# Shaping a nanobody against a Methylobacter YbaB/EbfC protein

The target was a YbaB/EbfC family nucleoid-associated protein from Methylobacter, or possibly one domain of it.

Target sequence: MKGNFMLKPKSKKKMNPQELGKIYKRQLDQAKQEFEQLEFPCESEGGEVKVVLTGRREIKTLTLAPEIMQGEKDRAEGLIIAVINQALTTVRDANIQLTDAVAKKFNAQYG

The site combined a helical face with neighboring strands, offering hydrophobic patches among polar and charged side chains. The binder was a 113-residue nanobody whose three binding loops, CDR1, CDR2 and CDR3, all reached this surface.

Starting nanobody: QVQLVESGGGLVQPGRSLRLSCAASGYIFGNPPMAWYRQAPGKQRELVASILLASFTDYADSVKGRFTISRDNGKNTVYLQMNSLKPEDTAVYYCNVVATNYWGQGTQVTVSS

Folding the sequences together gives this model.
Amino acid sequence: MKGNFMLKPKSKKKMNPQELGKIYKRQLDQAKQEFEQLEFPCESEGGEVKVVLTGRREIKTLTLAPEIMQGEKDRAEGLIIAVINQALTTVRDANIQLTDAVAKKFNAQYG
Amino acid sequence: QVQLVESGGGLVQPGRSLRLSCAASGYIFGNPPMAWYRQAPGKQRELVASILLASFTDYADSVKGRFTISRDNGKNTVYLQMNSLKPEDTAVYYCNVVATNYWGQGTQVTVSS
């Protein structure tokens, strides 16, 4: 035989829902703390405006090329707003991916 | 400016291994989430592997168990170790800062007899 049977996955440790909830919260909190220290660069198409956001959604740096400081006020403001909003979107999307990854890892371990 | 440069591609026989590198430079601070994508001729670019945090990696089903993404924070470099290569792994491989438009120029991997 008996070596030609398909091996079944091992049974996972059974834990009560309260214990599982505490483990999940710890894993999520750990990942969030690490995520908050990540840095996300973003720049305008021509590189005239550059920003770095943290995973806490805080602006760490904002860099403006001299050309933008010498140009039209409305254009400069528009580029700055666009770059910051893009950076915020980047951080949000990365955070969603991390939250999903935490859930997948937890389910693979305990689900 | 942020620059990503891939290297390590080449022509190899099926079953062999390659290790791709993605060196990041510019004003990248810390360890942003990174990913490898690939694009075969006539196909859309697809996610191969991602590393969001040190303990959070993910892989396309077609490469699980064969490919490993890793990073060396001291060198600002992300790696893709590709073992047991198959002809269907033939593609241009790109690295990317996750959720951004920062891409490298790509490195060609060809797996053929």
């Amino acid at each position: 035989m008996k070596g030609n049977f398909m091996l079944k996955p091992k049974s996972k440790k059974k834990m009560n829902p309260q214990e599982l909830g505490k483990i999940y919260k710890r894993q999520l909190d750990q990942a969030k703390q690490e995520f908050e220290q990540l840095e996300f660069p973003c720049e305008s198409e021509g590189g005239e405006v550059k920003v770095v956001l943290t995973g806490r959604r805080e602006i760490k740096t904002l860099t403006l090329a001299p050309e933008i400081m010498q140009g039209e006020k409305d254009r400069a403001e528009g580029l700055i707003i666009a770059v910051i909003n893009q950076a915020l979107t980047t951080v949000r999307d990365a955070n969603i991916q991390l939250t999903d990854a935490v859930a997948k890892k937890f389910n693979a371990q305990y689900g | 400016q942020v620059q990503l440069v891939e290297s390590g591609g080449g022509l190899v026989q099926p079953g062999r291994s390659l290790r791709l590198s993605c060196a990041a430079s510019g004003y990248i601070f810390g360890n942003p989430p990174m990913a490898w994508y690939r694009q075969a001729p006539g196909k859309q670019r697809e996610l191969v592997a991602s590393i969001l945090l040190a303990s959070f990696t993910d892989y396309a089903d077609s490469v699980k168990g064969r490919f490993t993404i890793s990073r060396d924070n001291g060198k600002n470099t992300v790696y893709l170790q590709m073992n047991s290569l198959k002809p269907e792994d033939t593609a241009v491989y790109y690295c990317n800062v996750v959720a951004t438009n920062y891409w490298g120029q790509g490195t060609q991997v060809t797996v053929s007899s």

All structures and binding outcomes here were computed, not measured. Residues are numbered sequentially along each chain, without an antibody numbering scheme. Every change was made in the nanobody, on the best design so far, called the current lead.

## 1. Phenylalanine 29 to tyrosine

Phe29 in CDR1 rested against target Glu39 and Val52. The prediction for tyrosine was poorer binding, so the starting design remained the lead. The mutant could not be placed reliably, leaving the cause uncertain, though the added hydroxyl may have been hard to accommodate.

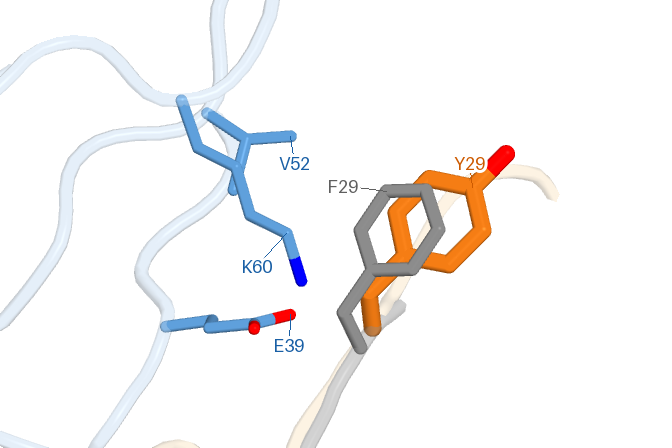
Phenylalanine 29 to tyrosine near target Glu39, Val52 and Lys60, with the old side chain gray, the new one orange and target residues blue. Dashes in these pictures mark polar contacts in a single prediction; a bond that most other predictions lack is treated as absent in the text.

## 2. Leucine 52 to phenylalanine

Leu52 in CDR2 lay against target Gln97 and Leu98. Phenylalanine was predicted to favor binding, and this mutant became the lead. The ring reached target Phe35, Leu38 and Leu98, probably filling the hydrophobic patch more completely. The nanobody also gained backbone hydrogen bonds to target Glu43 and Lys104, while losing one to Lys105.

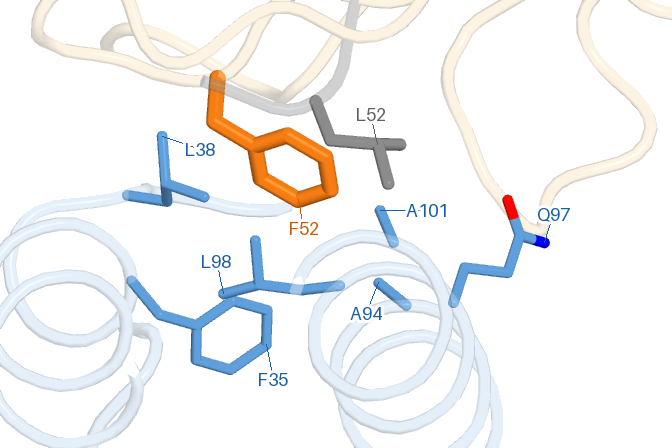
Leucine 52 to phenylalanine among target Phe35, Leu38, Gln97 and Leu98.

## 3. Leucine 53 to threonine

Leu53 in CDR2 now touched target Leu38. The computed outcome for threonine was strongly positive, and it was carried forward. Thr53 hydrogen-bonded to target Glu34, suggesting that a small hydroxyl side chain suited this acidic neighbor better than leucine did. Meanwhile, binder Phe52 traded target Phe35 and Leu38 for Ala101, and binder Ser55 formed hydrogen bonds with target Gln30 and Lys105.

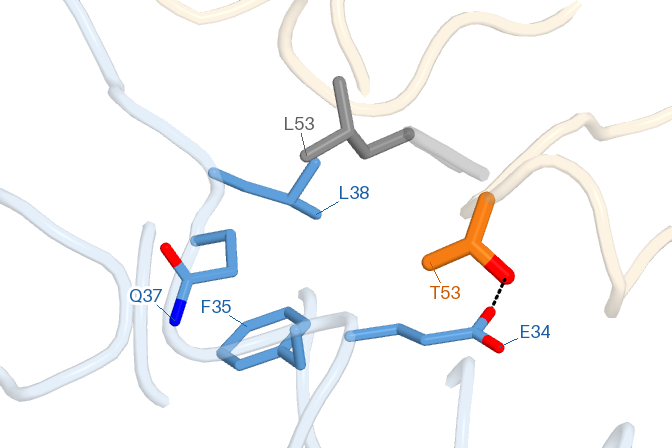
Leucine 53 to threonine beside target Glu34 and Leu38.

## 4. Alanine 99 to asparagine

Ala99 in CDR3 nestled against target Thr90, Asp93 and Ala94, with a backbone hydrogen bond to Thr90. Predicted binding with asparagine was worse than the current lead's, and the change was dropped. Asn99 hydrogen-bonded to target Gln97 but gave up alanine's contacts, apparently a poor exchange for a close fit against the helix.

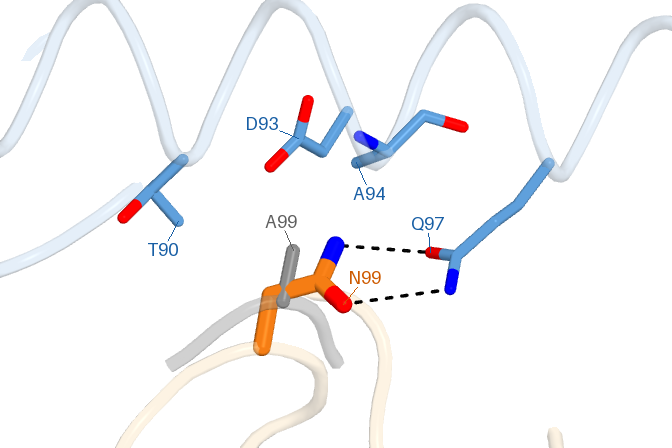
Alanine 99 to asparagine near target Thr90, Asp93, Ala94 and Gln97.

## 5. Tyrosine 27 to arginine

Tyr27 in CDR1 only grazed target Pro41 at this stage. With arginine, the nanobody was expected to attach about as firmly, so the lead stood. Arg27 merely brushed target Lys50, and one marginal contact seemed to have replaced another.

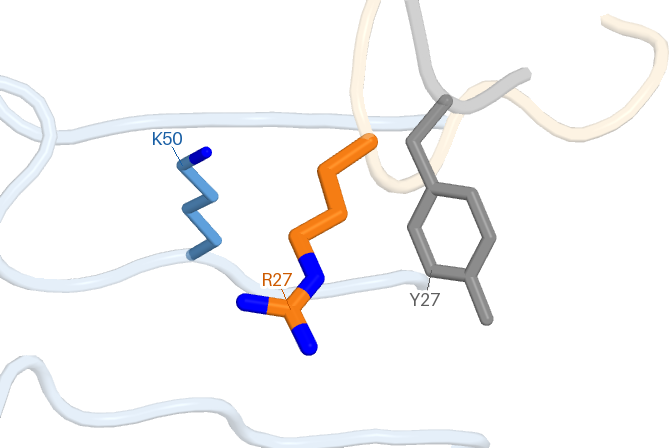
Tyrosine 27 to arginine near target Lys50.

## 6. Proline 32 to threonine

Pro32 in CDR1 leaned on target Pro41. With threonine, modelled association was on par with the current lead, which was retained. Thr32 and binder Asn31 both hydrogen-bonded to the backbone of target Glu39. Those gains may have been offset in CDR2, where Phe52 lost target Ala101 and Ser55 lost target Gln30.

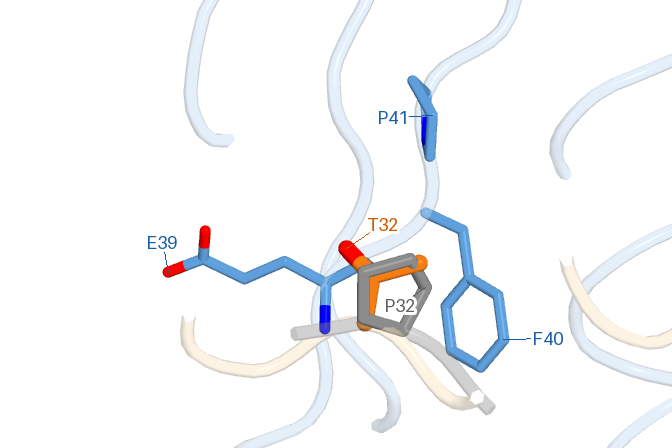
Proline 32 to threonine beside target Glu39, Phe40 and Pro41.

## 7. Phenylalanine 52 to serine

Phe52 covered target Gln97, Leu98 and Ala101. Serine gave much poorer predicted binding and was discarded. No dependable pose emerged, but a small polar residue would plausibly leave bare the patch that both leucine and phenylalanine had covered.

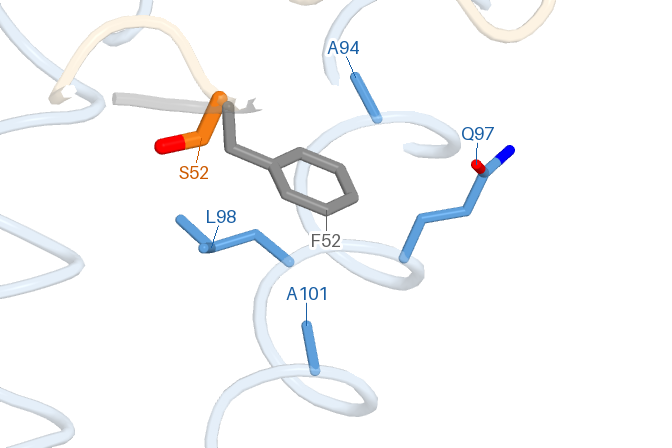
Phenylalanine 52 to serine, overlaid on the earlier pose near target Gln97, Leu98 and Ala101.

## 8. Changes at positions 30, 52, 53 and 56

This mutant combined glycine 30 to lysine, phenylalanine 52 to tyrosine, threonine 53 to lysine and phenylalanine 56 to tryptophan. Gly30 in CDR1 had skimmed target Glu39. In CDR2, Phe52 had covered the area around target Leu98, Thr53 had bonded to target Glu34, and Phe56 had spanned target Gln30, Ala31, Glu34, Leu98 and Val102.

The combination was predicted to be highly unfavorable and was set aside. Its placement was unreliable. Every side chain had grown, so crowding was possible, but no single change could be blamed.

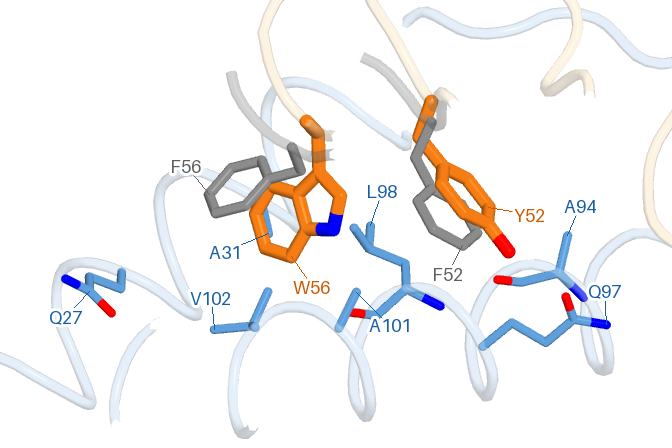
Phenylalanine 56 to tryptophan and phenylalanine 52 to tyrosine, overlaid on the earlier pose near target Ala31, Gln97, Leu98 and Val102.

## 9. Changes at positions 32, 56, 100 and 101

Here proline 32 to threonine accompanied phenylalanine 56 to leucine, threonine 100 to serine and asparagine 101 to aspartate. Pro32 had touched target Pro41, and Phe56 had bridged the helices carrying target Ala31 and Leu98. In CDR3, Thr100 had met target Thr90, while Asn101 had no stable partner.

The computed outcome was positive, and all four changes entered the lead. Thr32 and binder Asn31 bonded to target Glu39's backbone, and binder Tyr27 also gained a hydrogen bond to Glu39. Leu56 kept hydrophobic contact with target Leu98 and Val102, Ser100 grazed target Thr90, and Asp101 hydrogen-bonded to target Gln86. Thr32 alone had been neutral, and the gain could not be assigned to any one change.

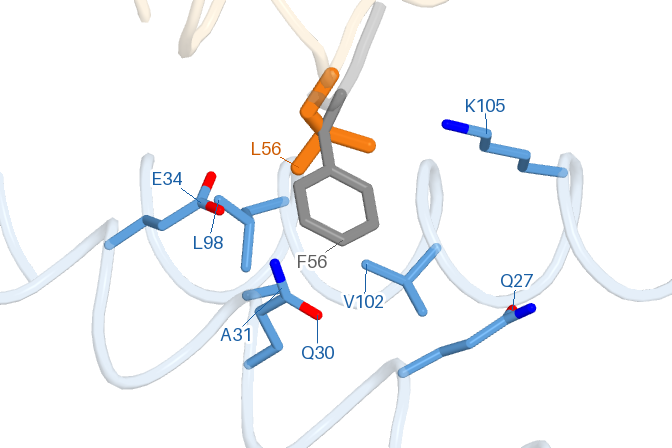
Phenylalanine 56 to leucine near target Ala31, Glu34, Leu98 and Val102.

## 10. Changes at positions 29, 56, 100 and 101

The changes were phenylalanine 29 to tyrosine, leucine 56 to lysine, serine 100 to glycine and aspartate 101 to tyrosine. Phe29 and Ser100 had lightly touched target Pro41 and Thr90, respectively. Leu56 had covered target Leu98 and Val102, and Asp101 had bonded to target Gln86.

Predicted binding was far worse than the current lead's, and nothing was kept. Without a trustworthy pose, there were only suspects: Tyr29 had already fared poorly alone, and Lys56 would bring charge to a hydrophobic patch.

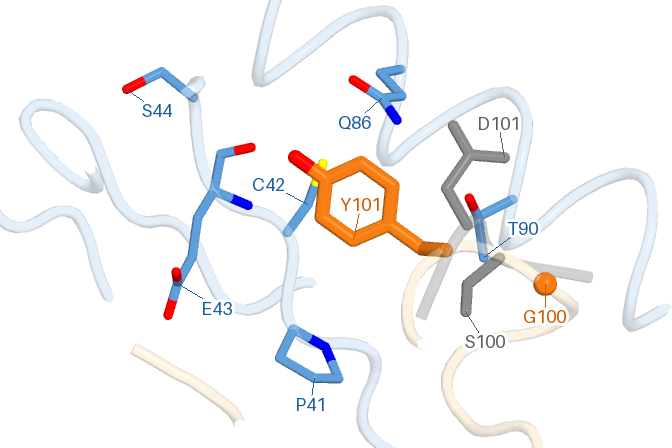
Aspartate 101 to tyrosine and serine 100 to glycine, overlaid on the earlier pose near target Glu43, Gln86 and Thr90.

## 11. Serine 55 to lysine

Ser55 in CDR2 made a backbone hydrogen bond to target Lys105. With lysine, the nanobody was expected to hold with similar firmness, and serine stayed. Lys55 made only glancing contact with target Lys105, suggesting that the lost bond had contributed little.

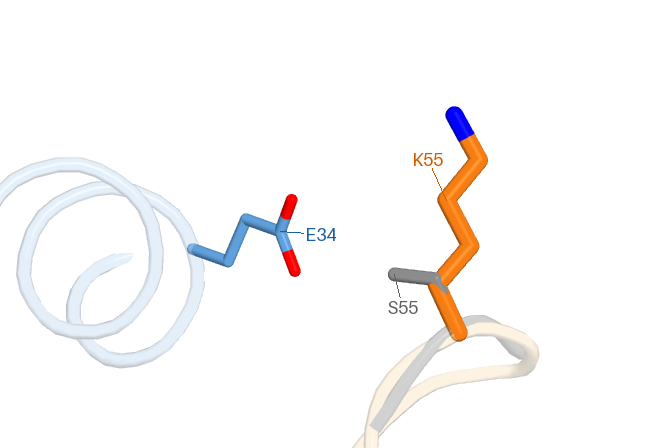
Serine 55 to lysine near target Glu34.

## 12. Aspartate 101 to tyrosine

Asp101 hydrogen-bonded to target Gln86. With tyrosine, modelled association matched that of the current lead, which stayed in place. Tyr101 found no lasting partner, so the bond appeared dispensable. This change alone was therefore unlikely to explain mutant 10.

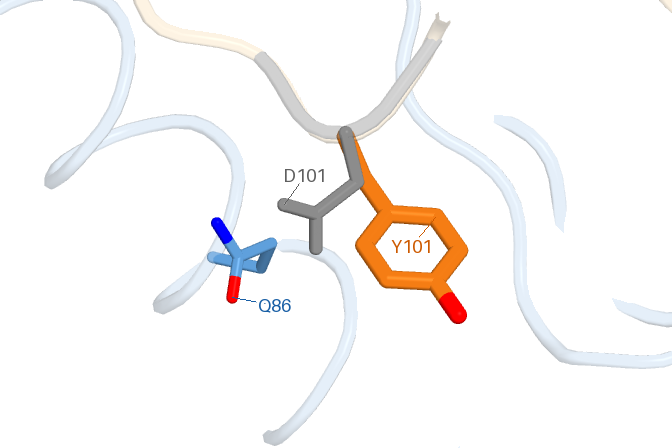
Aspartate 101 to tyrosine near target Gln86.

## 13. Changes at positions 29, 56, 58 and 99

This mutant carried phenylalanine 29 to isoleucine, leucine 56 to valine, aspartate 58 to tyrosine and alanine 99 to histidine. Phe29 had brushed target Pro41, Leu56 had covered target Leu98 and Val102, and Ala99 had met target Thr90, Asp93 and Ala94. Asp58 in CDR2 had touched target Ala101 and formed a salt bridge with Lys104.

The prediction was much poorer binding, and the set was rejected. His99 added hydrogen bonds along the helix, but Ile29 had no steady contact and Val56 no longer reached target Val102. Tyr58 lay against target Lys104 without a salt bridge, and binder Tyr59 and Asp61 lost their bonds to that lysine too. These losses may have outweighed the gains, though no change was isolated.

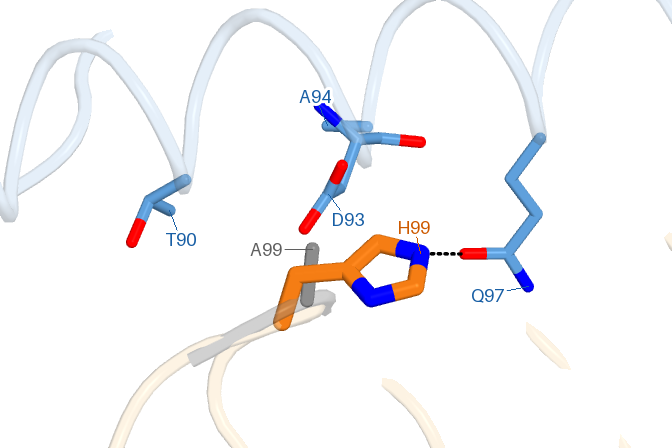
Alanine 99 to histidine near target Thr90, Asp93, Ala94 and Gln97.

## 14. Aspartate 101 to serine

Asp101 still held its hydrogen bond to target Gln86. Serine was predicted to be neutral for binding and was not adopted. Ser101 made no persistent contact, and binder Tyr27 lost target Glu39 and Pro41. With both large and small replacements tolerated, position 101 seemed peripheral.

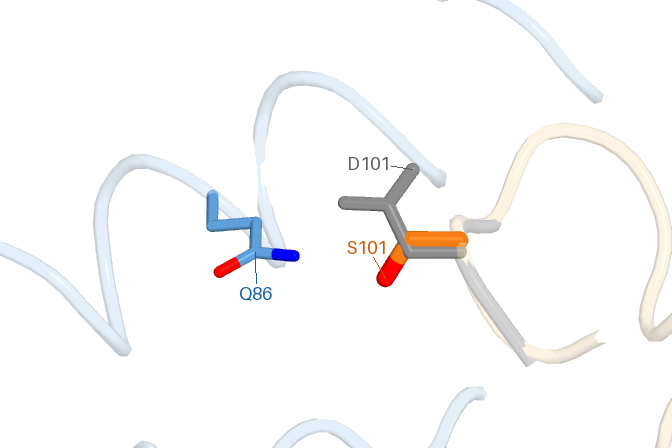
Aspartate 101 to serine near target Gln86.

## 15. Valine 98 to tryptophan

Val98 in CDR3 sat against target Ala94. The computed outcome for tryptophan was strongly negative, so valine remained. Trp98 touched target Asp93, Ala94 and Gln97, but binder Phe52 lost target Leu98, binder Asp58 lost target Ala101, and binder Val2 lost its bond to target Glu43. The bulky ring probably wedged other parts of the interface apart.

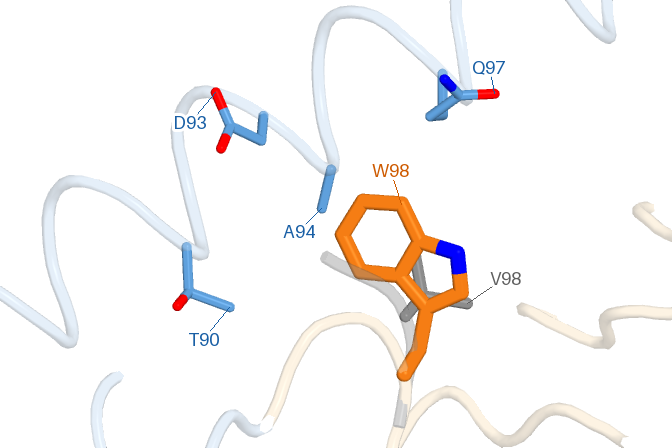
Valine 98 to tryptophan against target Asp93, Ala94 and Gln97.

## 16. Threonine 32 to lysine

Thr32 hydrogen-bonded to the backbone of target Glu39. Predicted binding with lysine was far worse than the current lead's, and the change was dropped. Lys32 found no stable partner and the nanobody shifted, with Val2 losing its bond to target Glu43 and Tyr27 losing target Glu39 and Val52. Proline had been tolerated without threonine's bond, so lysine's length or charge was the likelier problem.

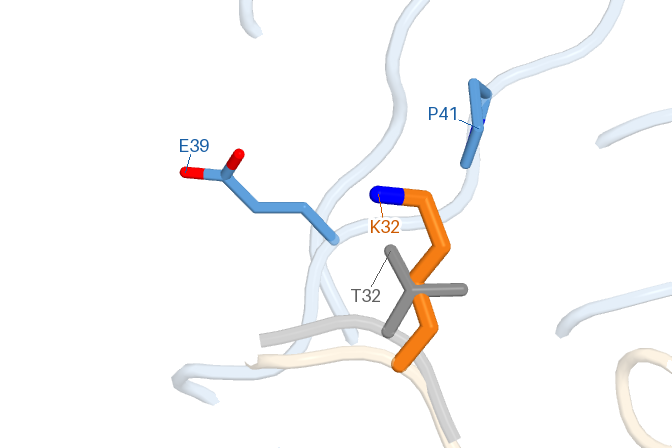
Threonine 32 to lysine near target Glu39 and Pro41.

## The resulting design

Mutant 9 was the best overall, with a confidently modelled interface and far better predicted binding than the start. It carried Thr32, Phe52, Thr53, Leu56, Ser100 and Asp101.

Final nanobody: QVQLVESGGGLVQPGRSLRLSCAASGYIFGNTPMAWYRQAPGKQRELVASIFTASLTDYADSVKGRFTISRDNGKNTVYLQMNSLKPEDTAVYYCNVVASDYWGQGTQVTVSS

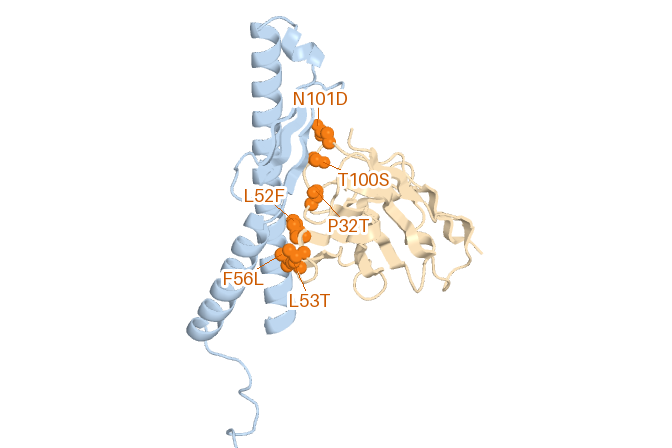
The final complex, with the target pale blue, the nanobody pale orange and side chains that differ from the start as orange spheres.

## What this target wants

The predictions favored hydrophobic cover around target Leu98 and Val102, supplied by phenylalanine at binder position 52 and leucine at 56. Beside it, they favored threonine at 53, bonding to target Glu34. Compact residues suited binder positions 98 and 99 against target Ala94, and proline or threonine suited position 32 beside the target strand.

The best model also paired binder Asp58 and Asp61 with target Lys104, set binder Pro33 on target Leu38 and Phe40, and held the strand around target Pro41 with binder Val2 and Tyr102. None of these was tested alone. Binder positions 27, 55 and 101 tolerated the single changes tried.

The predictions argued against serine at binder position 52, tyrosine at 29, lysine at 32, tryptophan at 98 and asparagine at 99. Extra contacts at one position did not help when they came at the expense of the fit elsewhere.